The target was the two-component response regulator YesN from Paenibacillus, possibly a single domain of it: MTDETFVQYRIKKRMEKAKKLLAIPHYKITDISFEVGYADHPHFTKTFKKVTGRTPSEYRELLGIE

The starting binder was an antibody Fv: VH: QVQLQESGPGLVKPSETLSLTCTVSGGSISNSNFAWGWIRQPPGKGLEWIGSILDSGTTYYNPSLKSRVTISVDTSKNQFSLKMNSMTAADTAVYYCARQFALLLAESGGYNLTLLEYWGQGTLVTVSS VL: QSALTQPPSVSGAPGQRVAISCTGSSANIGAGSPVHWYQQLPRTAPKLLIYGRKRRASGVPDRFSGSQSGTSASLVITGLQPEDEADYFCQSYDRRLNAQVFGTGTKVTVL

Modelled complex:
């Protein structure tokens, strides 16, 4: 109960931060992954897609910067 | 998996208010990644975006329609709604609800709305005396 | 005055290539707003086909492709199939109109 709620809250906050960083032109997705707390870039990509329905690169493309 | 279904009257008299509801199933409307939109299509014609709403209640309206449109959300019922005042024959159309993708903007704290991934089946609204 | 203009119709025989243009302006496609494409089969709702200029939605065959350059976008269907007979609409954001805008629509006829 509390541990799953805390984990989901942390993921939500990390993904919110990731969305803001993706809006910065030329900020490497691997650097964003590390900055929001993921050492494993594929894990970040899968989690981001699970939460948002899009990969980080797709999200950036929709913003019109890639 | 997400499904959207429009409901409301199919016939509206001139000068009256259209009221439609979209019921969302297979997913929660309370999700900051999405906006919930209304689009219409006059018979045999193209598509016009009416407006969209976030789960927070923040609305985005087509400025050409804004003066007579109100979109609302009820997260407890997993529904969102359209009211359009002062209906005329030109408003006869199929009305669709849809889930729209919402992009968080870094500086403004607002959202950039984009693709419409899941659509309802549409409901024909005829404006006739 | 549509913000995004498409040819009213295009046609091709099965197996052929057709292309659908979506012509915009500096206020929409020319400002870098990505173009999305929708397929509308007769008497059905639009279905997302191509998004973010060139990405195919889930389940969309690779004979559908999109591109965007300058103030225009293009949807190309290769290996045209009878089931591709539908209306096709482009969509983008227009910052002069402050609105999501759809193209005028193109009817694809399979001969």
């Amino acid at each position: 109960m509390t541990d799953e709620t805390f984990v989901q809250y942390r993921i939500k906050k990390r993904m919110e931060k990731a969305k803001k960083l993706l809006a910065i032109p030329h900020y490497k997705i691997t650097d964003i992954s590390f900055e929001v707390g993921y050492a494993d870039h594929p894990h970040f990509t899968k989690t981001f897609k699970k939460v948002t329905g899009r990969t980080p690169s797709e999200y950036r493309e929709l913003l019109g910067i890639e | 998996q997400v499904q959207l279904q429009e409901s409301g009257p199919g016939l509206v008299k001139p000068s009256e208010t259209l009221s439609l509801t979209c019921t969302v199933s297979g997913g929660s409307i309370s999700n900051s990644n999405f906006a919930w939109g209304w689009i219409r299509q006059p018979p045999g014609k193209g598509l016009e975006w009416i407006g969209s709403i976030l789960d927070s209640g923040t609305t985005y309206y087509n400025p050409s329609l804004k003066s007579r449109v109100t979109i609302s959300v009820d997260t407890s019922k997993n529904q969102f709604s359209l009211k359009m005042n002062s209906m005329t024959a030109a408003d006869t159309a199929v009305y669709y609800c849809a889930r729209q993708f919402a992009l968080l903007l870094a500086e403004s704290g607002g959202y950039n709305l984009t693709l419409l991934e899941y659509w309802g089946q549409g409901t024909l609204v005829t404006v006739s005396s | 005055q549509s913000a995004l203009t498409q040819p009213p119709s295009v046609s091709g025989a099965p197996g052929q290539r057709v292309a659908i243009s979506c012509t915009g302006s500096s206020a929409n496609i020319g400002a870098g707003s990505p173009v999305h494409w929708y397929q509308q089969l007769p008497r059905t709702a639009p279905k997302l086909l191509i998004y973010g200029r060139k990405r195919r939605a889930s389940g969309v065959p690779d004979r559908f492709s999109g591109s965007q350059s300058g103030t225009s976008a293009s949807l190309v269907i290769t290996g045209l199939q009878p089931e591709d007979e539908a209306d096709y609409f482009c969509q983008s954001y227009d910052r002069r109109l402050n609105a999501q805008v759809f193209g005028t629509g193109t009817k694809v006829t399979v001969l």

The site was mostly helical. It combined a hydrophobic patch at Tyr59, Leu62 and Leu63 with basic Lys19, Lys20 and Arg54 and acidic Glu16, Glu58 and Glu61. Target residues appear without a prefix, while H: and L: mark the binder's heavy and light chains, each numbered sequentially. All structures and binding effects were computed, not measured.

For the first step, H:Leu104Pro + H:Leu115Ile + L:Tyr93Val, the predicted change in binding was a large decrease. H:Leu104 had rested against Lys19 and Lys20 and hydrogen-bonded through its backbone to Tyr59. Proline may have distorted that arrangement, but the variant could not be placed reliably on the target.

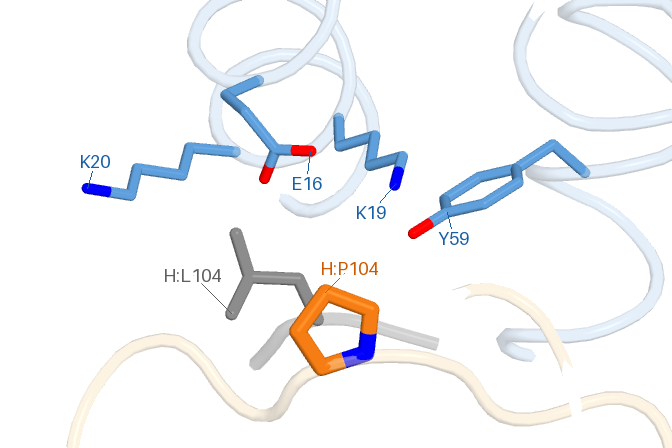
H:Leu104Pro near Lys19, Lys20 and Tyr59, with the old side chain gray, the new one orange and target residues blue. Throughout, dashed lines are the polar contacts of just the one model drawn; the text goes by what most predictions agree on, which may be fewer bonds.

With H:Leu104Ile alone, the complex was predicted to form less readily. Isoleucine kept the contact with Lys19 and the backbone bond to Tyr59 but lost Lys20. Branching closer to the backbone probably made it less able to lie along the hydrocarbon stems of the lysines.

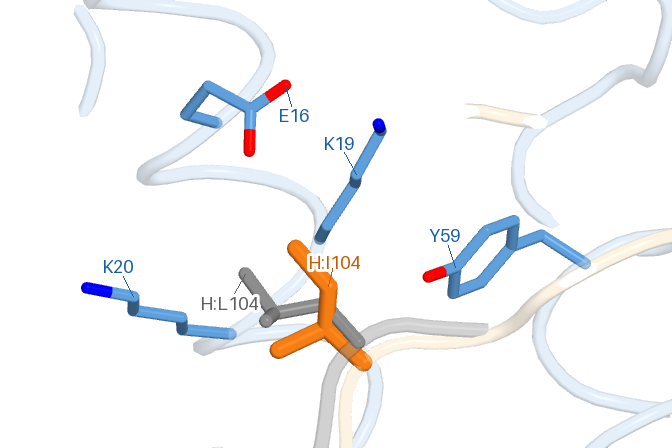
H:Leu104Ile beside Glu16, Lys19, Lys20 and Tyr59.

Against the best design so far, still the starting one, L:Arg55Tyr gave stronger predicted binding and was kept. Arginine had formed salt bridges with Glu58 and Glu61 and a hydrogen bond to Ser57. Tyrosine instead lay against those glutamates, and L:Tyr51 gained packing on Glu58. An aromatic face could apparently serve this acidic patch without an opposite charge.

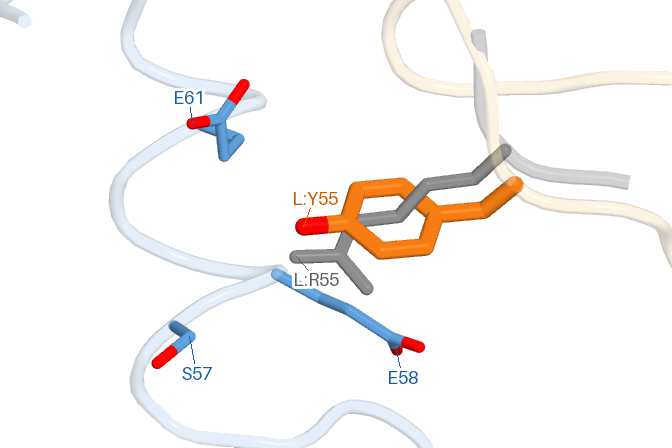
L:Arg55Tyr beside Ser57, Glu58 and Glu61.

Given H:Phe101Asn + H:Asn112Val + L:Tyr55Ala, predicted binding dropped. H:Phe101 had covered Thr52, Arg54, Tyr59 and Leu62. Asparagine retained Arg54 and bonded to the Thr52 backbone but left the hydrophobic patch. L:Ala55 no longer held the glutamates, and H:Val112 lost a faint contact with Leu63. Removing either ring could have been costly.

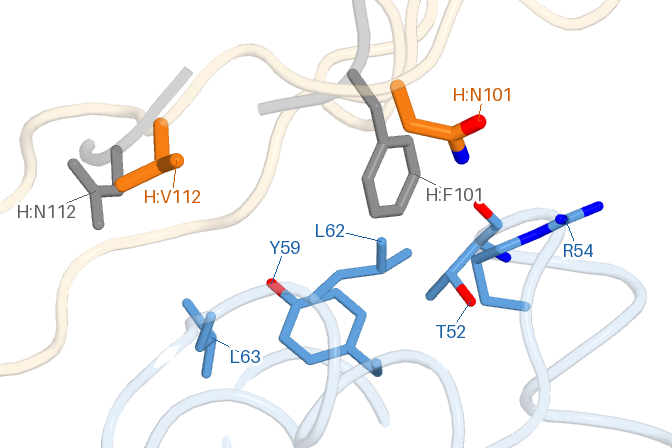
H:Phe101Asn + H:Asn112Val with Thr52, Arg54, Tyr59, Leu62 and Leu63.

The binder bearing H:Asn33Met + H:Leu103Phe + L:Gly52Tyr was predicted to engage far less tightly than the best design so far. No dependable complex emerged. Methionine could not reproduce the hydrogen bonds of H:Asn33 to Lys19 and the Val51 backbone, and the new rings may have crowded the surface around Leu62.

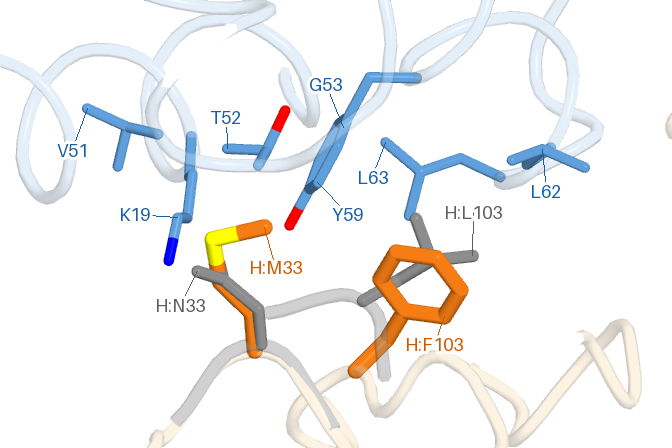
H:Leu103Phe + H:Asn33Met laid onto the earlier pose, near Lys19, Val51, Tyr59 and Leu62.

With L:Pro34Phe + L:Gly52Trp + L:Tyr55Arg, affinity was expected to fall sharply. L:Pro34 had sat against Leu62, while L:Gly52 had grazed Glu61 and Leu62. There may have been no room for large rings there, although the variant's placement was too uncertain to show it.

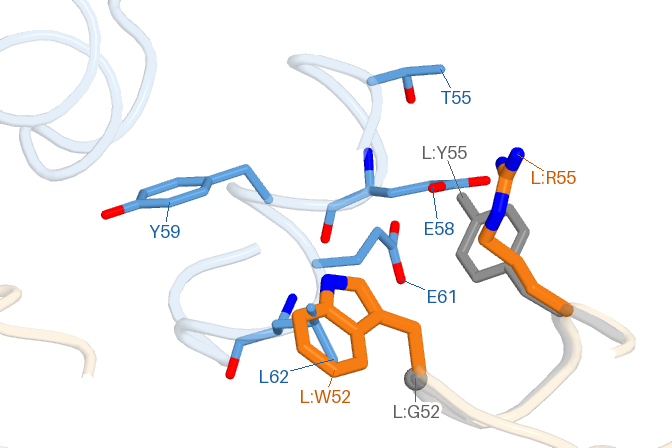
L:Tyr55Arg + L:Gly52Trp laid onto the earlier pose, near Glu58, Glu61 and Leu62.

For H:Leu103Val + H:Glu107Gly + H:Leu115Phe, the computed change in binding was an increase, and all three swaps were carried forward. Valine still met Tyr59, Leu62 and Leu63, phenylalanine still met Arg54 and Leu62, and position H:107 had no lasting contact in either form. Elsewhere, H:Ser32 gained a hydrogen bond to Lys19, H:Thr114 reached Leu62 and L:Pro34 reached Gly64. The CDR-H3 loop perhaps seated better, but no single swap could be credited.

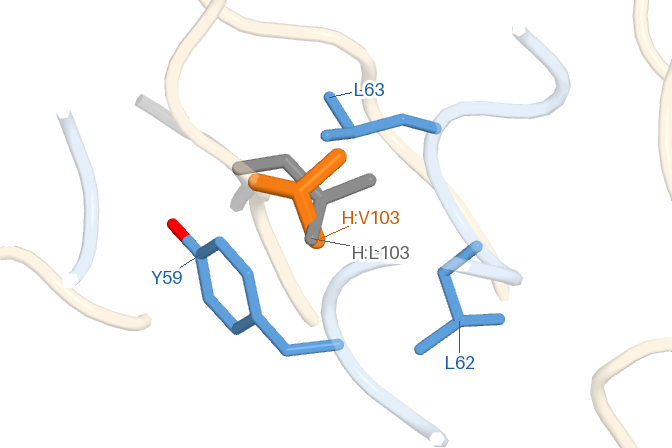
H:Leu103Val beside Tyr59, Leu62 and Leu63.

After H:Phe34Tyr + H:Asp55Tyr + L:Tyr93Leu, the complex was predicted to form more readily, making this the best design so far. None of the old residues had touched the target steadily, and of the new ones only H:Tyr34 brushed it, at Thr52. L:Arg95 gained a hydrogen bond to the Leu63 backbone. The direct contacts explained little, so the benefit may have come through loop shape.

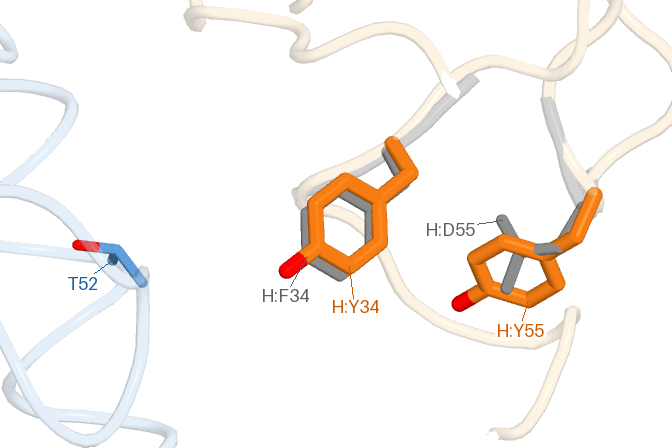
H:Phe34Tyr + H:Asp55Tyr shown with Thr52.

Compared with that design, H:Phe101Asp + H:Ala102Leu + H:Leu104Gln gave far weaker predicted binding. Aspartate formed a salt bridge with Arg54 but gave up Tyr59 and Leu62. Glutamine kept the backbone bond to Tyr59 but left the lysines, and position H:102 stayed marginal. H:Ser32 and L:Tyr51 also lost hydrogen bonds. New salt bridges, including those from L:Arg53 to Glu61 and Glu66, apparently could not offset these losses.

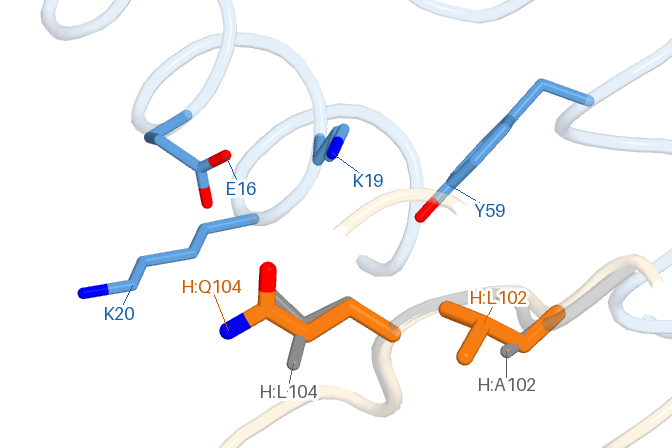
H:Leu104Gln + H:Ala102Leu beside Glu16, Lys19, Lys20 and Tyr59.

Given H:Leu104Phe + L:Pro34His + L:His36Leu, modelled binding dropped steeply. The swaps replaced the leucine on Lys19 and Lys20, the proline on Leu62 and Gly64, and a histidine at the edge of Leu62. A poor fit of the larger residues was plausible, but there was no trustworthy structure to locate the problem.

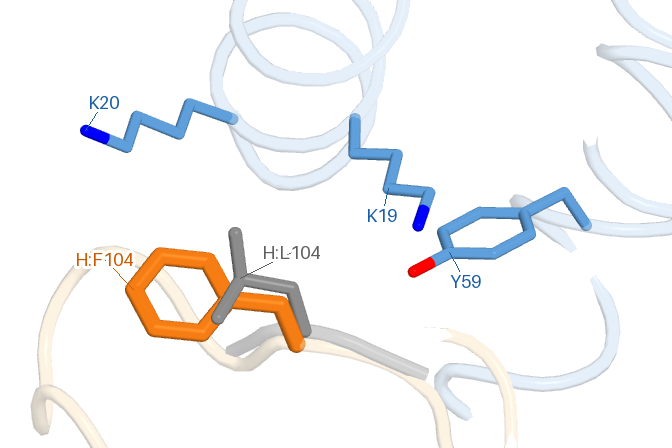
H:Leu104Phe beside Lys19, Lys20 and Tyr59.

The binder bearing H:Leu104Ile + H:Asn112Ser + H:Leu116Phe was predicted to engage about as tightly as the best design so far, and was not adopted. Here isoleucine reached Lys20 as well as Lys19, which may explain why it was tolerated this time. Serine lost the hydrogen bond that H:Asn112 by then made to the Leu63 backbone, and position H:116 remained without steady contact.

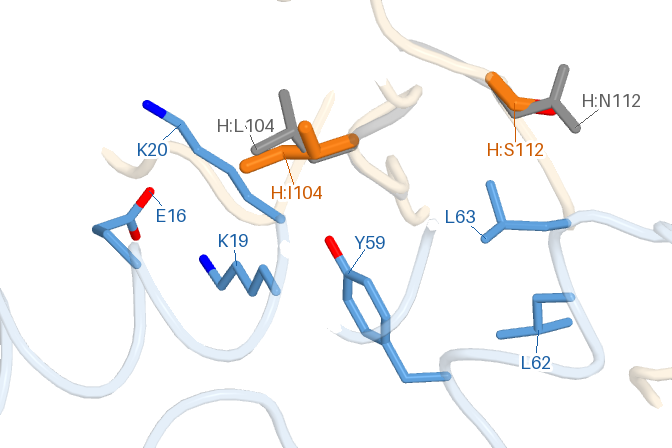
H:Leu104Ile + H:Asn112Ser with Lys19, Lys20, Tyr59 and Leu63.

With H:Val103Leu + H:Leu104Ile + L:Tyr55Arg, affinity was expected to fall a long way. Leucine met the same patch as valine, but isoleucine missed Lys20, and arginine traded tyrosine's packing and hydrogen bond at Glu61 for a salt bridge. H:Thr114 also lost Leu62, and L:Arg95 lost Leu63. Several small disturbances may have added up.

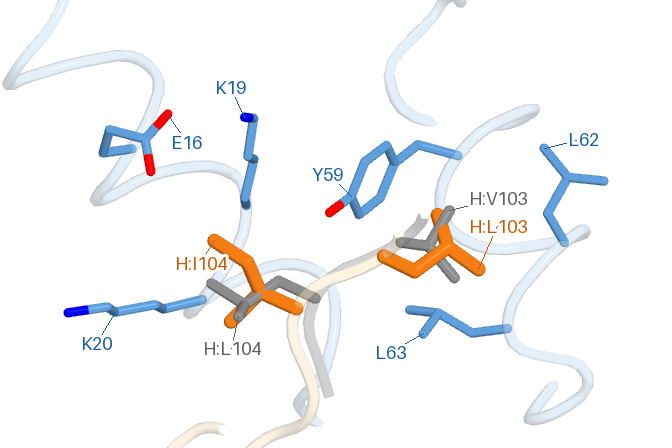
H:Leu104Ile + H:Val103Leu with Lys19, Lys20, Tyr59, Leu62 and Leu63.

For L:Gly52Asp + L:Arg53Tyr + L:Tyr55Asp, the predicted change in binding was a large decrease. This step removed the ring lying on Glu58 and Glu61, took away a nearby positive charge and added carboxylates. Repulsion from the acidic patch was a likely cause, though the bound arrangement remained unresolved.

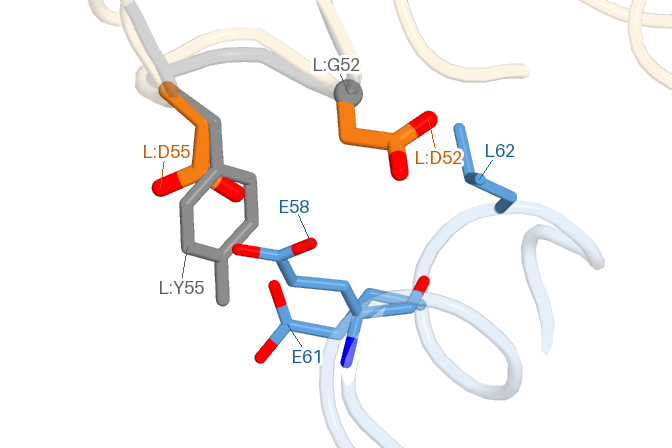
L:Tyr55Asp + L:Gly52Asp laid onto the earlier pose, near Glu58, Glu61 and Leu62.

With L:Tyr55Arg alone, the complex was predicted to form about as readily, and tyrosine stayed. Arginine restored the salt bridges to Glu58 and Glu61, while L:Tyr51 lost its hydrogen bond and packing with Glu58. These effects seemed to cancel, so tyrosine's earlier advantage probably depended on the surrounding design. Arginine by itself was thus unlikely to explain the large drop alongside H:Val103Leu + H:Leu104Ile.

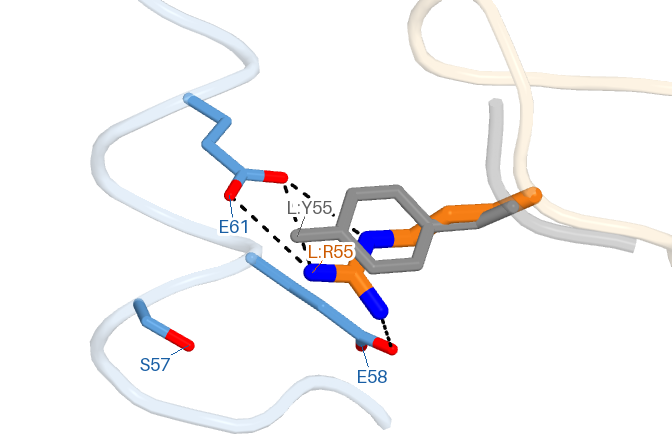
L:Tyr55Arg beside Ser57, Glu58 and Glu61.

Against the best design so far, H:Phe101Pro + H:Leu104Pro + H:Ala106Phe gave far weaker computed binding. No credible docking was found. H:Ala106 had only skimmed Ala23, whereas the prolines replaced side chains that covered Arg54, Tyr59, Leu62 and the lysines. They may also have bent CDR-H3 out of shape.

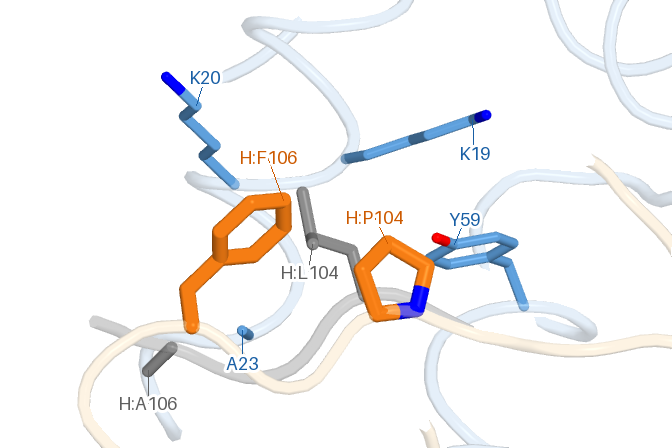
H:Leu104Pro + H:Ala106Phe with Lys19, Lys20, Ala23 and Tyr59.

Given H:Val103Leu + L:Gly32Gln + L:Tyr55Asn, predicted binding dropped. Asparagine barely reached the glutamates, L:Tyr51 lost Glu58, and glutamine made only glancing contacts from Gly64 to Glu66. Leucine kept the hydrophobic patch, but its return again coincided with H:Thr114 leaving Leu62, suggesting that the smaller valine let the loop settle closer.

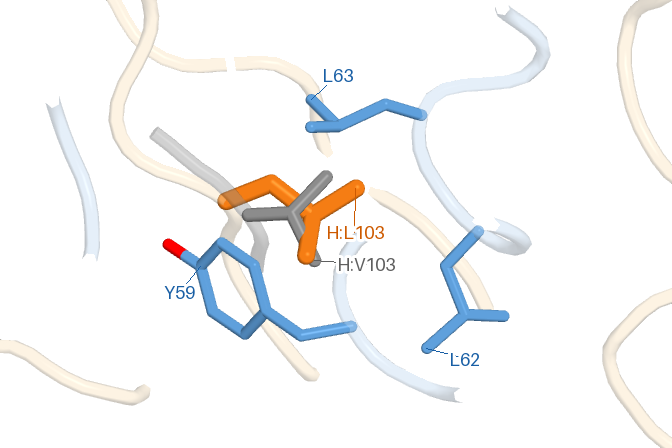
H:Val103Leu beside Tyr59, Leu62 and Leu63.

The binder bearing L:Ala31Lys was predicted to engage about as tightly as the best design so far, and the swap was not kept. Lysine, like alanine, only grazed Gly64. L:Arg53 gained a salt bridge to Glu66 while L:Tyr51 lost packing on Glu58, apparently an even trade.

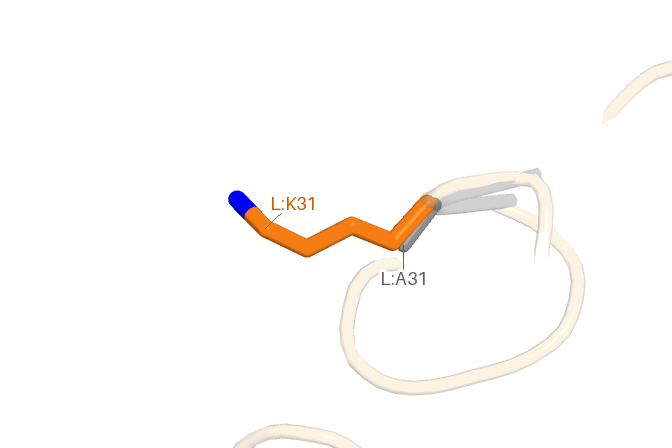
L:Ala31Lys, with no target residue close enough to be drawn.

With H:Tyr34Phe + H:Ala106Lys + L:Gly52Pro, affinity was expected to fall greatly. The old residues had only light contacts and the variant had no reliable placement, so contacts did not explain the loss. Still, every replacement of L:Gly52 had accompanied a large predicted drop, always among other swaps. Glycine's small size or backbone freedom may have mattered beside Glu61 and Leu62.

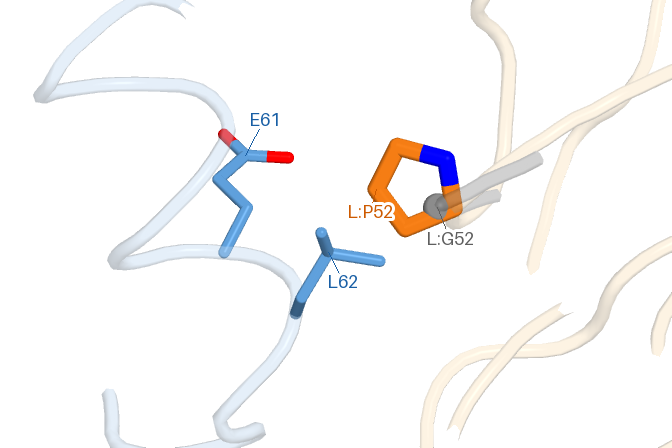
L:Gly52Pro beside Glu61 and Leu62.

The best design overall came from the eighth step and carried H:Phe34Tyr + H:Asp55Tyr + H:Leu103Val + H:Glu107Gly + H:Leu115Phe + L:Arg55Tyr + L:Tyr93Leu. It was predicted to bind far better than the start, and its interface was modelled with confidence.

Its sequence was: VH: QVQLQESGPGLVKPSETLSLTCTVSGGSISNSNYAWGWIRQPPGKGLEWIGSILYSGTTYYNPSLKSRVTISVDTSKNQFSLKMNSMTAADTAVYYCARQFAVLLAGSGGYNLTFLEYWGQGTLVTVSS VL: QSALTQPPSVSGAPGQRVAISCTGSSANIGAGSPVHWYQQLPRTAPKLLIYGRKYRASGVPDRFSGSQSGTSASLVITGLQPEDEADYFCQSLDRRLNAQVFGTGTKVTVL

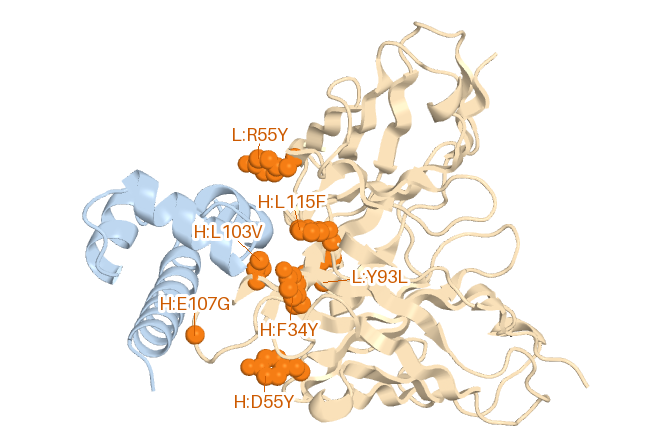
The final complex, with the target pale blue, the binder pale orange and side chains that differ from the start as orange spheres.

The predictions favored a closely fitted hydrophobic CDR-H3. It placed an aromatic ring at H:101 over Arg54, Tyr59 and Leu62, and leucine at H:104 along Lys19 and Lys20, with its backbone bonded to Tyr59. Compact valine at H:103 and phenylalanine at H:115 completed this core, although they were favored only as part of a group of swaps.

Around the core, the favored design had polar partners: H:Ser32 and H:Asn33 for Lys19, H:Glu117 for Arg54, L:Tyr51 for Arg54 and Glu58, and H:Asn112 and L:Arg95 for the Leu63 backbone. Glu58 and Glu61 were suited by tyrosine at L:55, with arginine about equal in the final setting. The predictions, mostly from combined swaps, argued for keeping L:Pro34 and L:Gly52, and against proline or polar residues at H:101 and H:104, small or acidic residues at L:55, and salt bridges gained at the expense of hydrophobic packing.